# Interface edits in a minibinder against a Bdellovibrionales CSD domain-containing protein

Target, a CSD domain-containing protein from unclassified Bdellovibrionales (possibly one domain of it): MIFGRIKCYFQSRGYGYIEDFSGREVYFYYTSVEGAAPCDIVNGASVCFEVISTGIGLEAQHVKISNML

Starting design, a 93-residue minibinder: PSDAELRDEYVDEALEKQRRAGRALRRAPPSPELRRKKDEANRLMMEFWEKVLDPNVSIAEVRRVAERAIRAMEEIVELFIELMRAAGLDPNQ

Here is the predicted structure of the unmutated complex.
């Protein structure tokens, strides 16, 4: 399980990227986000996730988002 | 269930409670008591994230910090309901 923050999420396209604490960019699709509606995906939110390597880069799976109150 | 599965279950429950508390805070009129509870819940949730993501932290310690964060978020919802009822409003709308 890896920790990071949502750096950018494109609501109209349904994807974005996470910056982990080592500075890596990890792409995610909204369908990989668990327990949150797409409208609750907010830039700067803390996340934990699993990483898979794809042919085009790193992709996040099982993304769990924490939005500070 | 395995420790990894329990950690995932605690994360899922804590995030569900956080979302419910967030919805309550967006509907609530301003209140110093709600603000204090919000700040406490945020602090406890940060502690929970620190512990749950550390593989060297025991599942018993993860449970303890998860339960504290979850309780803090439940208290926000409980206070919201009290404030709505005191104002003559329906908390469920």
């Amino acid at each position: 399980m890896i920790f990071g923050r949502i750096k950018c999420y494109f609501q109209s396209r349904g994807y974005g990227y996470i910056e982990d604490f080592s500075g890596r960019e990890v792409y995610f699709y909204y369908t990989s986000v668990e327990g949150a509606a797409p409208c609750d995906i907010v830039n700067g939110a803390s996340v934990c996730f699993e990483v898979i390597s794809t042919g085009i880069g790193l992709e996040a799976q099982h993304v769990k988002i924490s939005n500070m109150l | 269930p395995s420790d990894a599965e329990l950690r995932d279950e605690y994360v899922d429950e804590a995030l569900e409670k956080q979302r419910r508390a967030g919805r309550a805070l967006r509907r609530a009129p301003p209140s110093p008591e709600l603000r204090r509870k919000k700040d406490e819940a945020n602090r406890l949730m940060m502690e929970f994230w620190e512990k749950v993501l550390d593989p060297n932290v025991s599942i018993a310690e993860v449970r303890r910090v998860a339960e504290r964060a979850i309780r803090a978020m439940e208290e926000i919802v409980e206070l919201f309901i009290e404030l709505m009822r005191a104002a003559g409003l329906d908390p469920n709308q």

The site on the target comprised strand residues Ile2, Phe3, Ser46, Cys48 and Lys64 to Ser66, loop residues Met1, Phe21 and Gly35, and the tail from Asn67 to the C-terminal Leu69. Helix 1 of the binder ran along target residues 64 to 69, while helix 2 reached from the tail to Phe3. All structures and outcomes described here were computed, and none was measured.

## Trial 1: Val52Trp

Binder Val52, in helix 2, made no consistent contact with the target. Replacing it with tryptophan was predicted to be beneficial, and the variant became the current lead. Trp52 only grazed target Met1 and Phe3, while binder Asp8 gained contact with Met1 and Gln18 settled against Ser66. The large indole probably began to cover a nonpolar patch beyond the reach of valine.

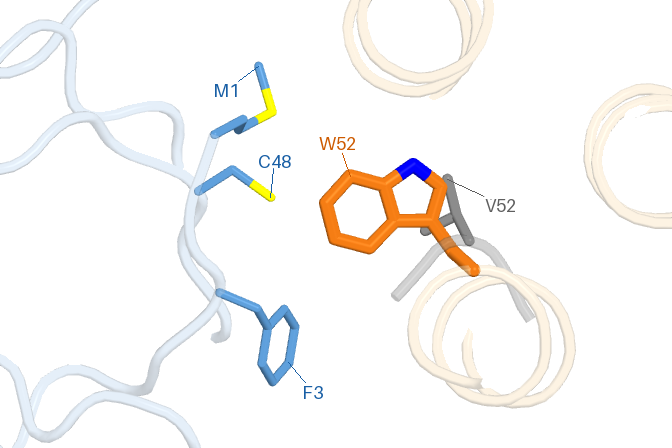
Val52Trp near target Met1, Phe3 and Cys48, with the old binder laid onto the new pose, the old side chain gray, the new one orange and target residues blue. In every panel, a dashed line is a polar contact in that particular model; a bond that most other predictions lack is treated as absent in the text.

## Trial 2: Leu53Gln

The adjacent binder residue, Leu53, rested against target Phe3 and Phe21. The glutamine variant scored far above the current lead and replaced it, retaining Trp52. Gln53 kept the Phe3 contact. Binder Trp52 now lay against Ile2 and Phe3 and Trp49 reached Ser46, although Arg19 left Gly35. Glutamine can lay its methylenes on an aromatic ring while its amide stays solvated, which may have let both tryptophans seat more fully.

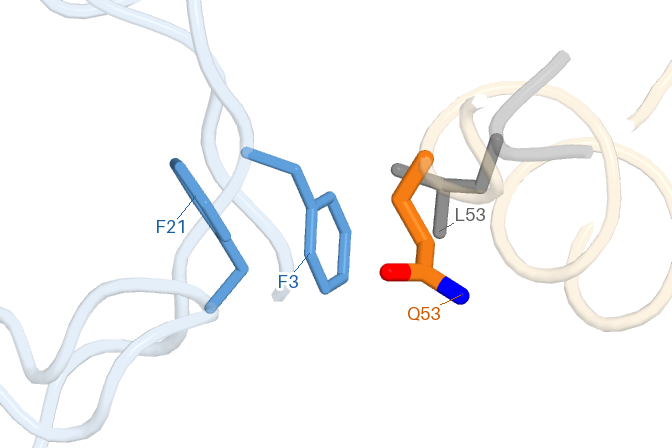
Leu53Gln beside target Phe3 and Phe21.

## Trial 3: Gln18Leu

In helix 1, binder Gln18 hydrogen-bonded to target Ser66 and the backbone of Asn67, and lay against Ser66 and Leu69. Leucine here made a much poorer predicted binder. The variant could not be placed reliably on the target. Leucine is similar in size to glutamine but can form neither hydrogen bond, a likely cause of the decline.

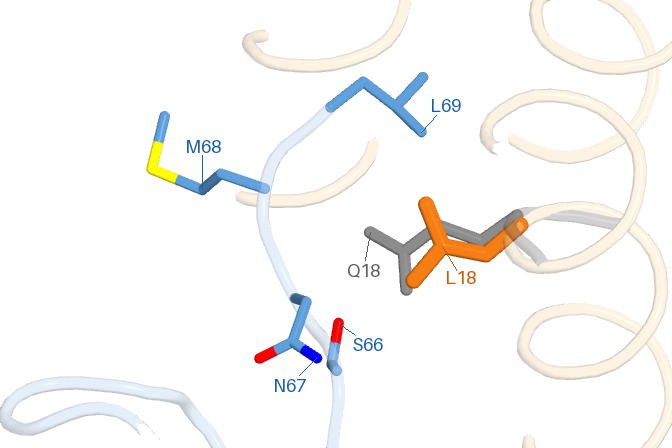
Gln18Leu overlaid on the earlier pose, with target Ser66, Asn67, Met68 and Leu69.

## Trial 4: Trp49Met

Binder Trp49, in helix 2, covered target Phe3, Ser46, Cys48 and Ser66 and formed a hydrogen bond with Ser66. The methionine variant was markedly inferior by the score. Met49 kept only Phe3. Binder Val11 and Trp52 both lost Cys48, although Met45 gained target Met68. A narrow, flexible chain apparently could not replace a broad ring that also donated a hydrogen bond.

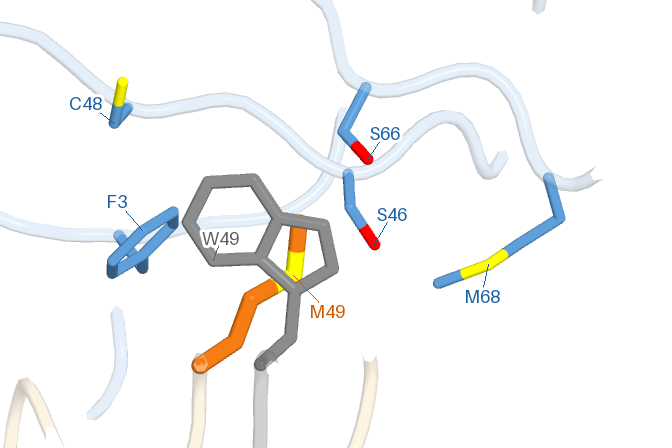
Trp49Met among target Phe3, Ser46, Cys48, Ser66 and Met68.

## Trial 5: Gln18Phe

This edit put an aromatic ring in place of binder Gln18, the hydrogen-bonding partner of target Ser66 and Asn67. It was predicted to be strongly deleterious, and no dependable binding mode emerged. Any added nonpolar surface near target Leu69 seemingly failed to compensate for the missing amide.

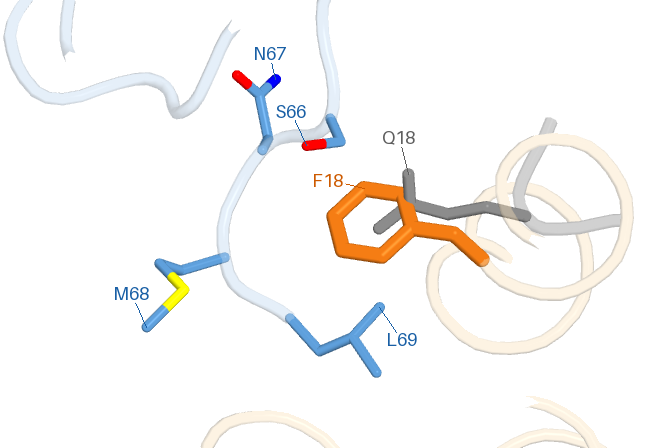
Gln18Phe with target residues Ser66 to Leu69.

## Trial 6: Asp12Leu

Binder Asp12, in helix 1, formed a salt bridge with target Lys64. With leucine in its place, the design scored far below the current lead. Its position on the target became uncertain. Leucine offers nothing to the lysine's positive charge, so the ion pair probably helped to fix helix 1 in place.

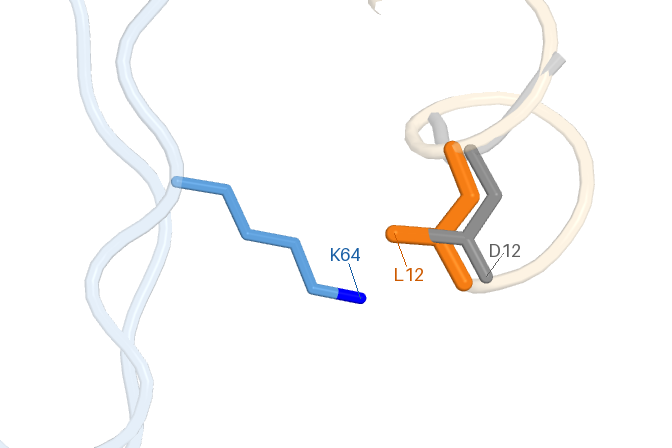
Asp12Leu overlaid on the earlier pose, opposite target Lys64.

## Trial 7: Val11Leu

Binder Val11, also in helix 1, sat against target Met1 and Cys48. Lengthening it to leucine produced a considerably poorer predicted binder. Leu11 only brushed Cys48 and Lys64. Binder Trp49 lost its hydrogen bond to Ser66, Trp52 lost Ile2 and Asp8 lost Met1. In exchange, Trp49 touched Val47, and Arg19 met Gly35 and hydrogen-bonded to its backbone. This pattern suggested that the longer side chain fitted poorly and shifted the binder across the site.

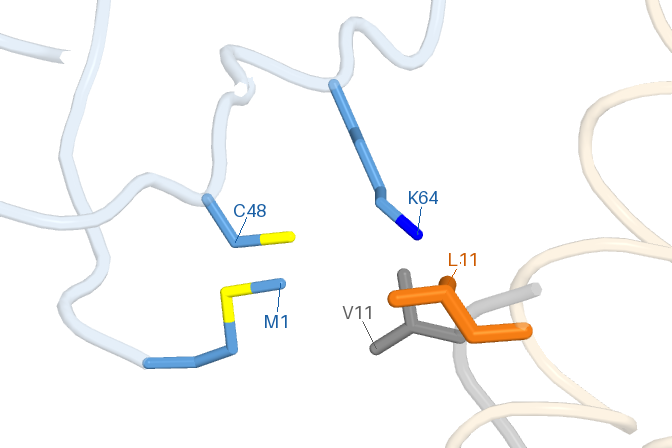
Val11Leu near target Met1, Cys48 and Lys64.

## Trial 8: Val11Lys

Lysine was next substituted for binder Val11, the neighbor of target Met1 and Cys48. The variant was far inferior by the score, and the prediction did not settle on a trustworthy complex. Like leucine, lysine may have been too long for this space, and it also brought a positive charge near target Lys64.

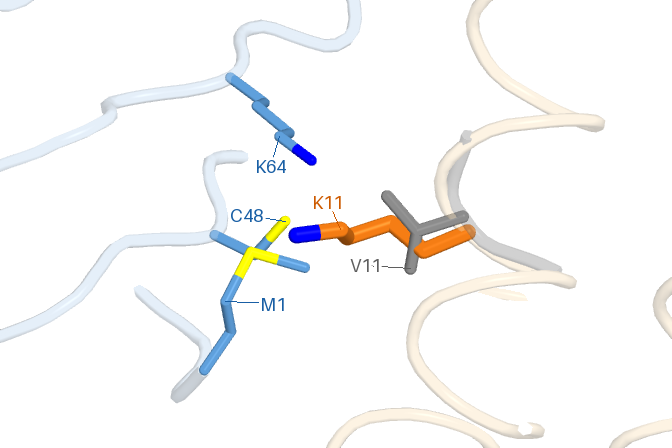
Val11Lys overlaid on the earlier pose, with target Met1, Cys48 and Lys64.

## Trial 9: Asp8Val

One helical turn earlier, binder Asp8 lay against target Met1. The valine variant was superior by the score and became the current lead, carrying Trp52 and Gln53 forward. Val8 kept the Met1 contact. Binder Val11 exchanged Met1 for Lys64, and Leu15 made contact with Ile65. A small hydrocarbon side chain probably suited the nonpolar methionine better than a carboxylate, which is costly to shield from water.

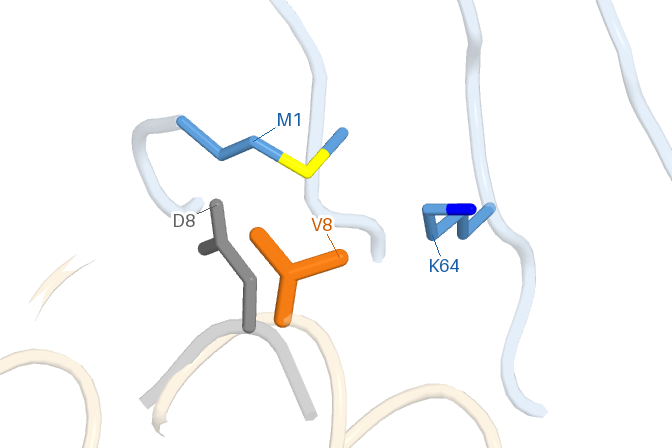
Asp8Val with target Met1 and Lys64.

## Trial 10: Ala41Asp

Binder Ala41, in helix 2, made only marginal contact with target Leu69. Aspartate at this position was predicted to be highly deleterious. No reliable arrangement of the two chains was obtained. So slight a contact did not itself explain the result, but the new charge may have been unfavorable beside the leucine side chain and its terminal carboxylate.

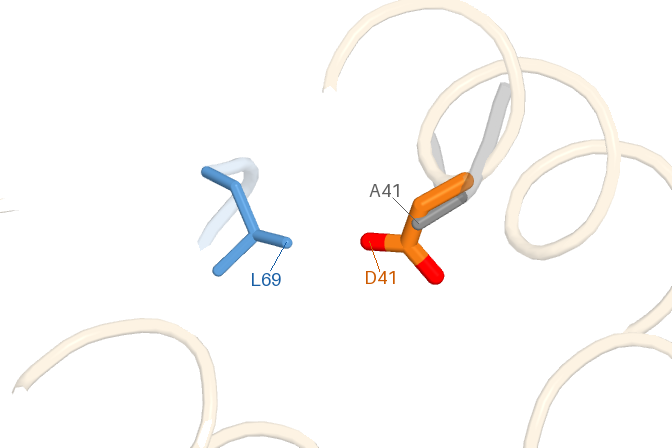
Ala41Asp overlaid on the earlier pose, next to target Leu69.

## Trial 11: Gln53Leu

In the current lead, binder Gln53 touched both target Phe3 and Phe21. Restoring the original leucine gave a design that scored far lower. Its placement was uncertain, although earlier designs with Leu53 had held a defined pose. The direction agreed with trial 2, but the contacts did not fully explain the preference, since both residues could reach both rings.

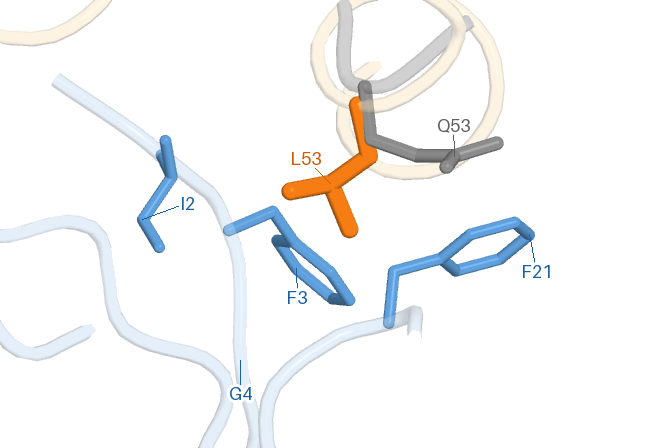
Gln53Leu overlaid on the earlier pose, with target Ile2, Phe3, Gly4 and Phe21.

## Trial 12: Leu15Gln

Binder Leu15, in helix 1, lay across target Lys64, Ile65 and Ser66. The glutamine variant was a far poorer predicted binder and lacked a well-defined position on the target. This stretch of strand probably needed nonpolar cover, which an amide of similar size would supply poorly.

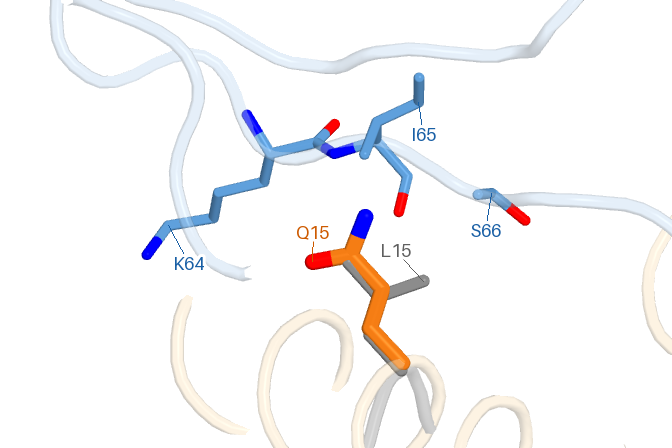
Leu15Gln overlaid on the earlier pose, along target Lys64, Ile65 and Ser66.

## Trial 13: Gln18Thr

Threonine, a smaller polar residue, replaced binder Gln18, which bonded to target Ser66 and Asn67 and touched Leu69. The variant scored far below the current lead, and the modelled complex was unreliable. Polarity alone appeared insufficient, probably because the hydroxyl lay too close to the helix to reach the partners of the glutamine.

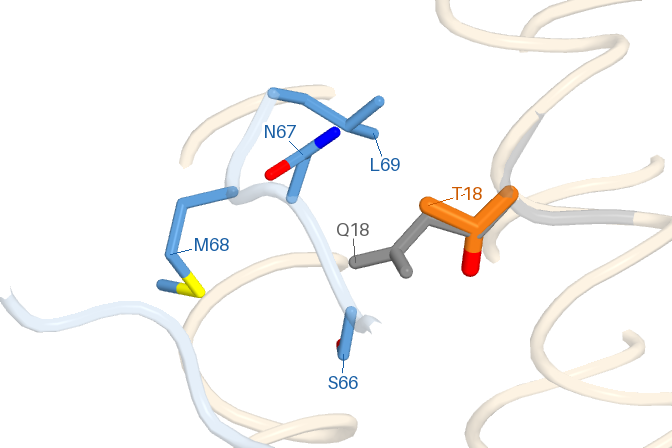
Gln18Thr overlaid on the earlier pose, with target Ser66 to Leu69.

## Trial 14: Leu15Ala

Binder Leu15, which covered target Lys64 to Ser66, was shortened to alanine. The prediction marked this edit as strongly deleterious, leaving the binding mode unresolved. A methyl group would cover little of the strand. Together with Leu15Gln, this suggested that the position needed both bulk and nonpolar character.

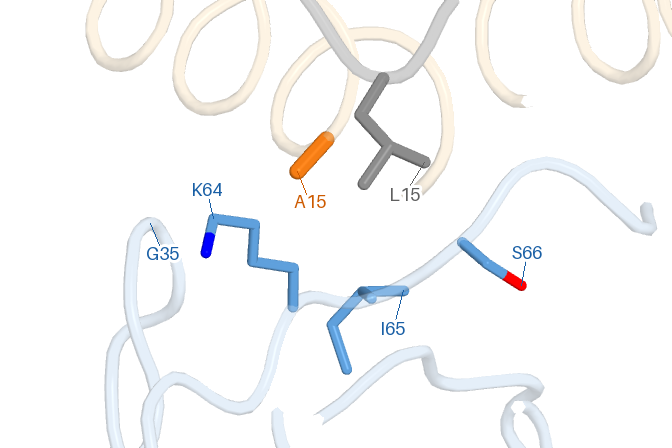
Leu15Ala with target Gly35, Lys64, Ile65 and Ser66.

## Trial 15: Gln18Lys

Here a long, charged lysine took the place of binder Gln18 opposite target Ser66, Asn67 and Leu69. By the score, the variant was greatly inferior. It could not be docked with any certainty. Lysine has sufficient reach but can only donate hydrogen bonds, whereas the planar amide of glutamine can both donate and accept, and may have matched the target more exactly.

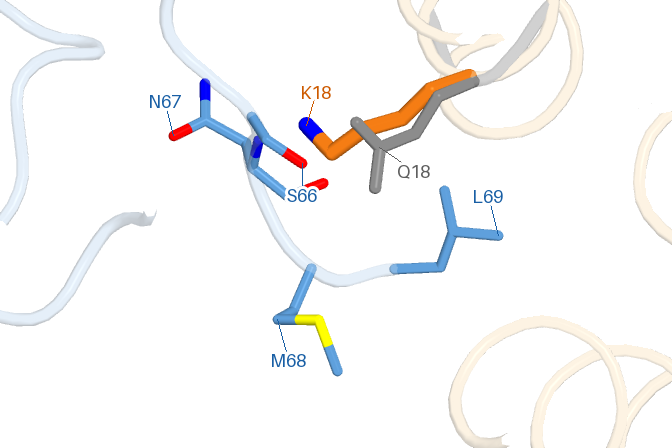
Gln18Lys overlaid on the earlier pose, with target Ser66 to Leu69.

## Trial 16: Gln18Phe

Phenylalanine was tried again, now in the design carrying Val8, where binder Gln18 still bonded to target Ser66 and Asn67. The result was a much poorer predicted binder, once more without a credible pose. The gain near target Met1 evidently had not relieved the apparent dependence on the amide at position 18.

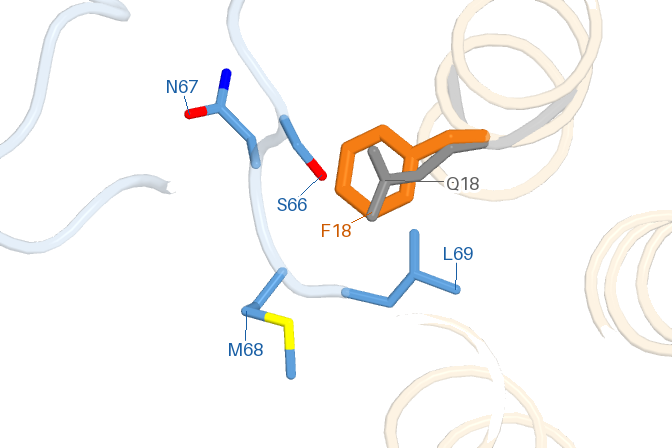
Gln18Phe overlaid on the earlier pose, facing target Ser66 to Leu69.

## Trial 17: Asn42Asp

Binder Asn42, in helix 2, lay against target Met68 and Leu69 and hydrogen-bonded to the Leu69 backbone. Its conversion to aspartate was predicted to be severely deleterious, and the binder's location became ambiguous. Aspartate preserves the shape of asparagine but lacks its hydrogen-bond donor. It may also have repelled the target's terminal carboxylate, as proposed for Ala41Asp.

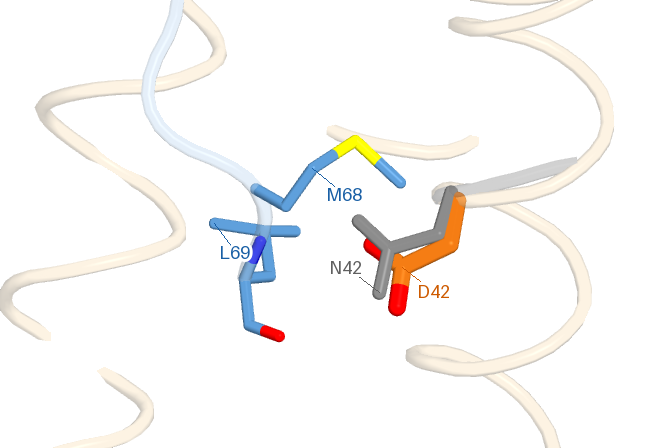
Asn42Asp overlaid on the earlier pose, beside target Met68 and Leu69.

## Trial 18: Trp49Tyr

Tyrosine replaced binder Trp49, which spanned target Phe3, Ser46, Cys48 and Ser66 and hydrogen-bonded to the last of these. The variant scored far below the current lead and yielded no convincing complex. Tyrosine is also aromatic and can donate a hydrogen bond, but its ring is smaller and its donor lies elsewhere. As with methionine, the loss of the indole's particular shape was the likely cause.

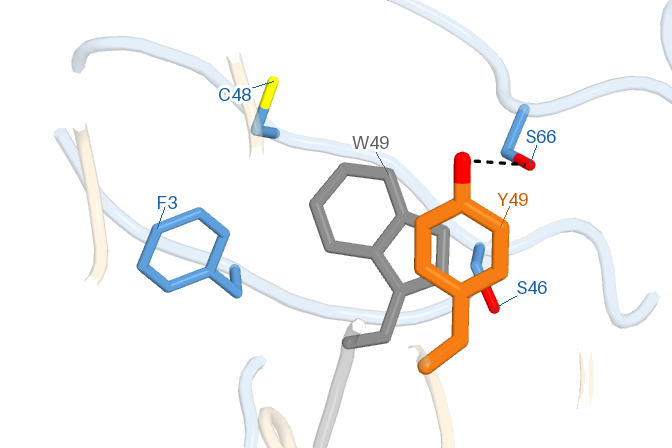
Trp49Tyr among target Phe3, Ser46, Cys48 and Ser66.

## Final design and requirements of the site

The best design was Asp8Val/Val52Trp/Leu53Gln, from trial 9. It scored far above the starting design, and its interface was predicted with confidence.

Final sequence: PSDAELRVEYVDEALEKQRRAGRALRRAPPSPELRRKKDEANRLMMEFWEKWQDPNVSIAEVRRVAERAIRAMEEIVELFIELMRAAGLDPNQ

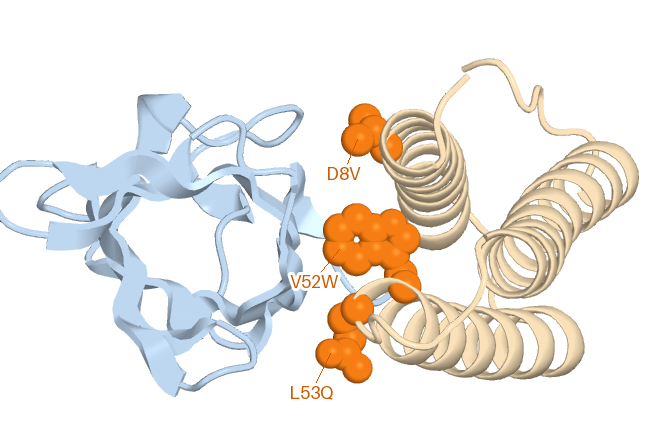
The final complex, with the target in pale blue, the binder in pale orange and the side chains that differ from the start as orange spheres.

Around target Met1, Phe3 and Cys48, the predictions favored broad aromatic cover from binder Trp49 and Trp52, with Trp49 also bonding to Ser66. Compact valines were preferred nearby at binder positions 8 and 11. At position 53, beside target Phe3 and Phe21, glutamine was favored over leucine, so greater hydrophobicity was not always an advantage.

Along target Lys64 to Asn67, the predictions favored an acid at binder position 12 to pair with Lys64, a bulky nonpolar leucine at 15, and glutamine at 18 to bond with Ser66 and the Asn67 backbone. At the tail, they favored a neutral donor, binder Asn42, for the Leu69 backbone. Binder Ala21, Leu25 and Lys38 flanked Leu69 and Met46 met Met68, but these four positions were not varied.

The predictions argued against aspartate near the target's C-terminus, longer side chains at binder position 11, smaller ones at 49, and a small or polar residue at 15. They likewise disfavored giving up the Asp12 salt bridge or the hydrogen-bonding amides of Gln18 and Asn42.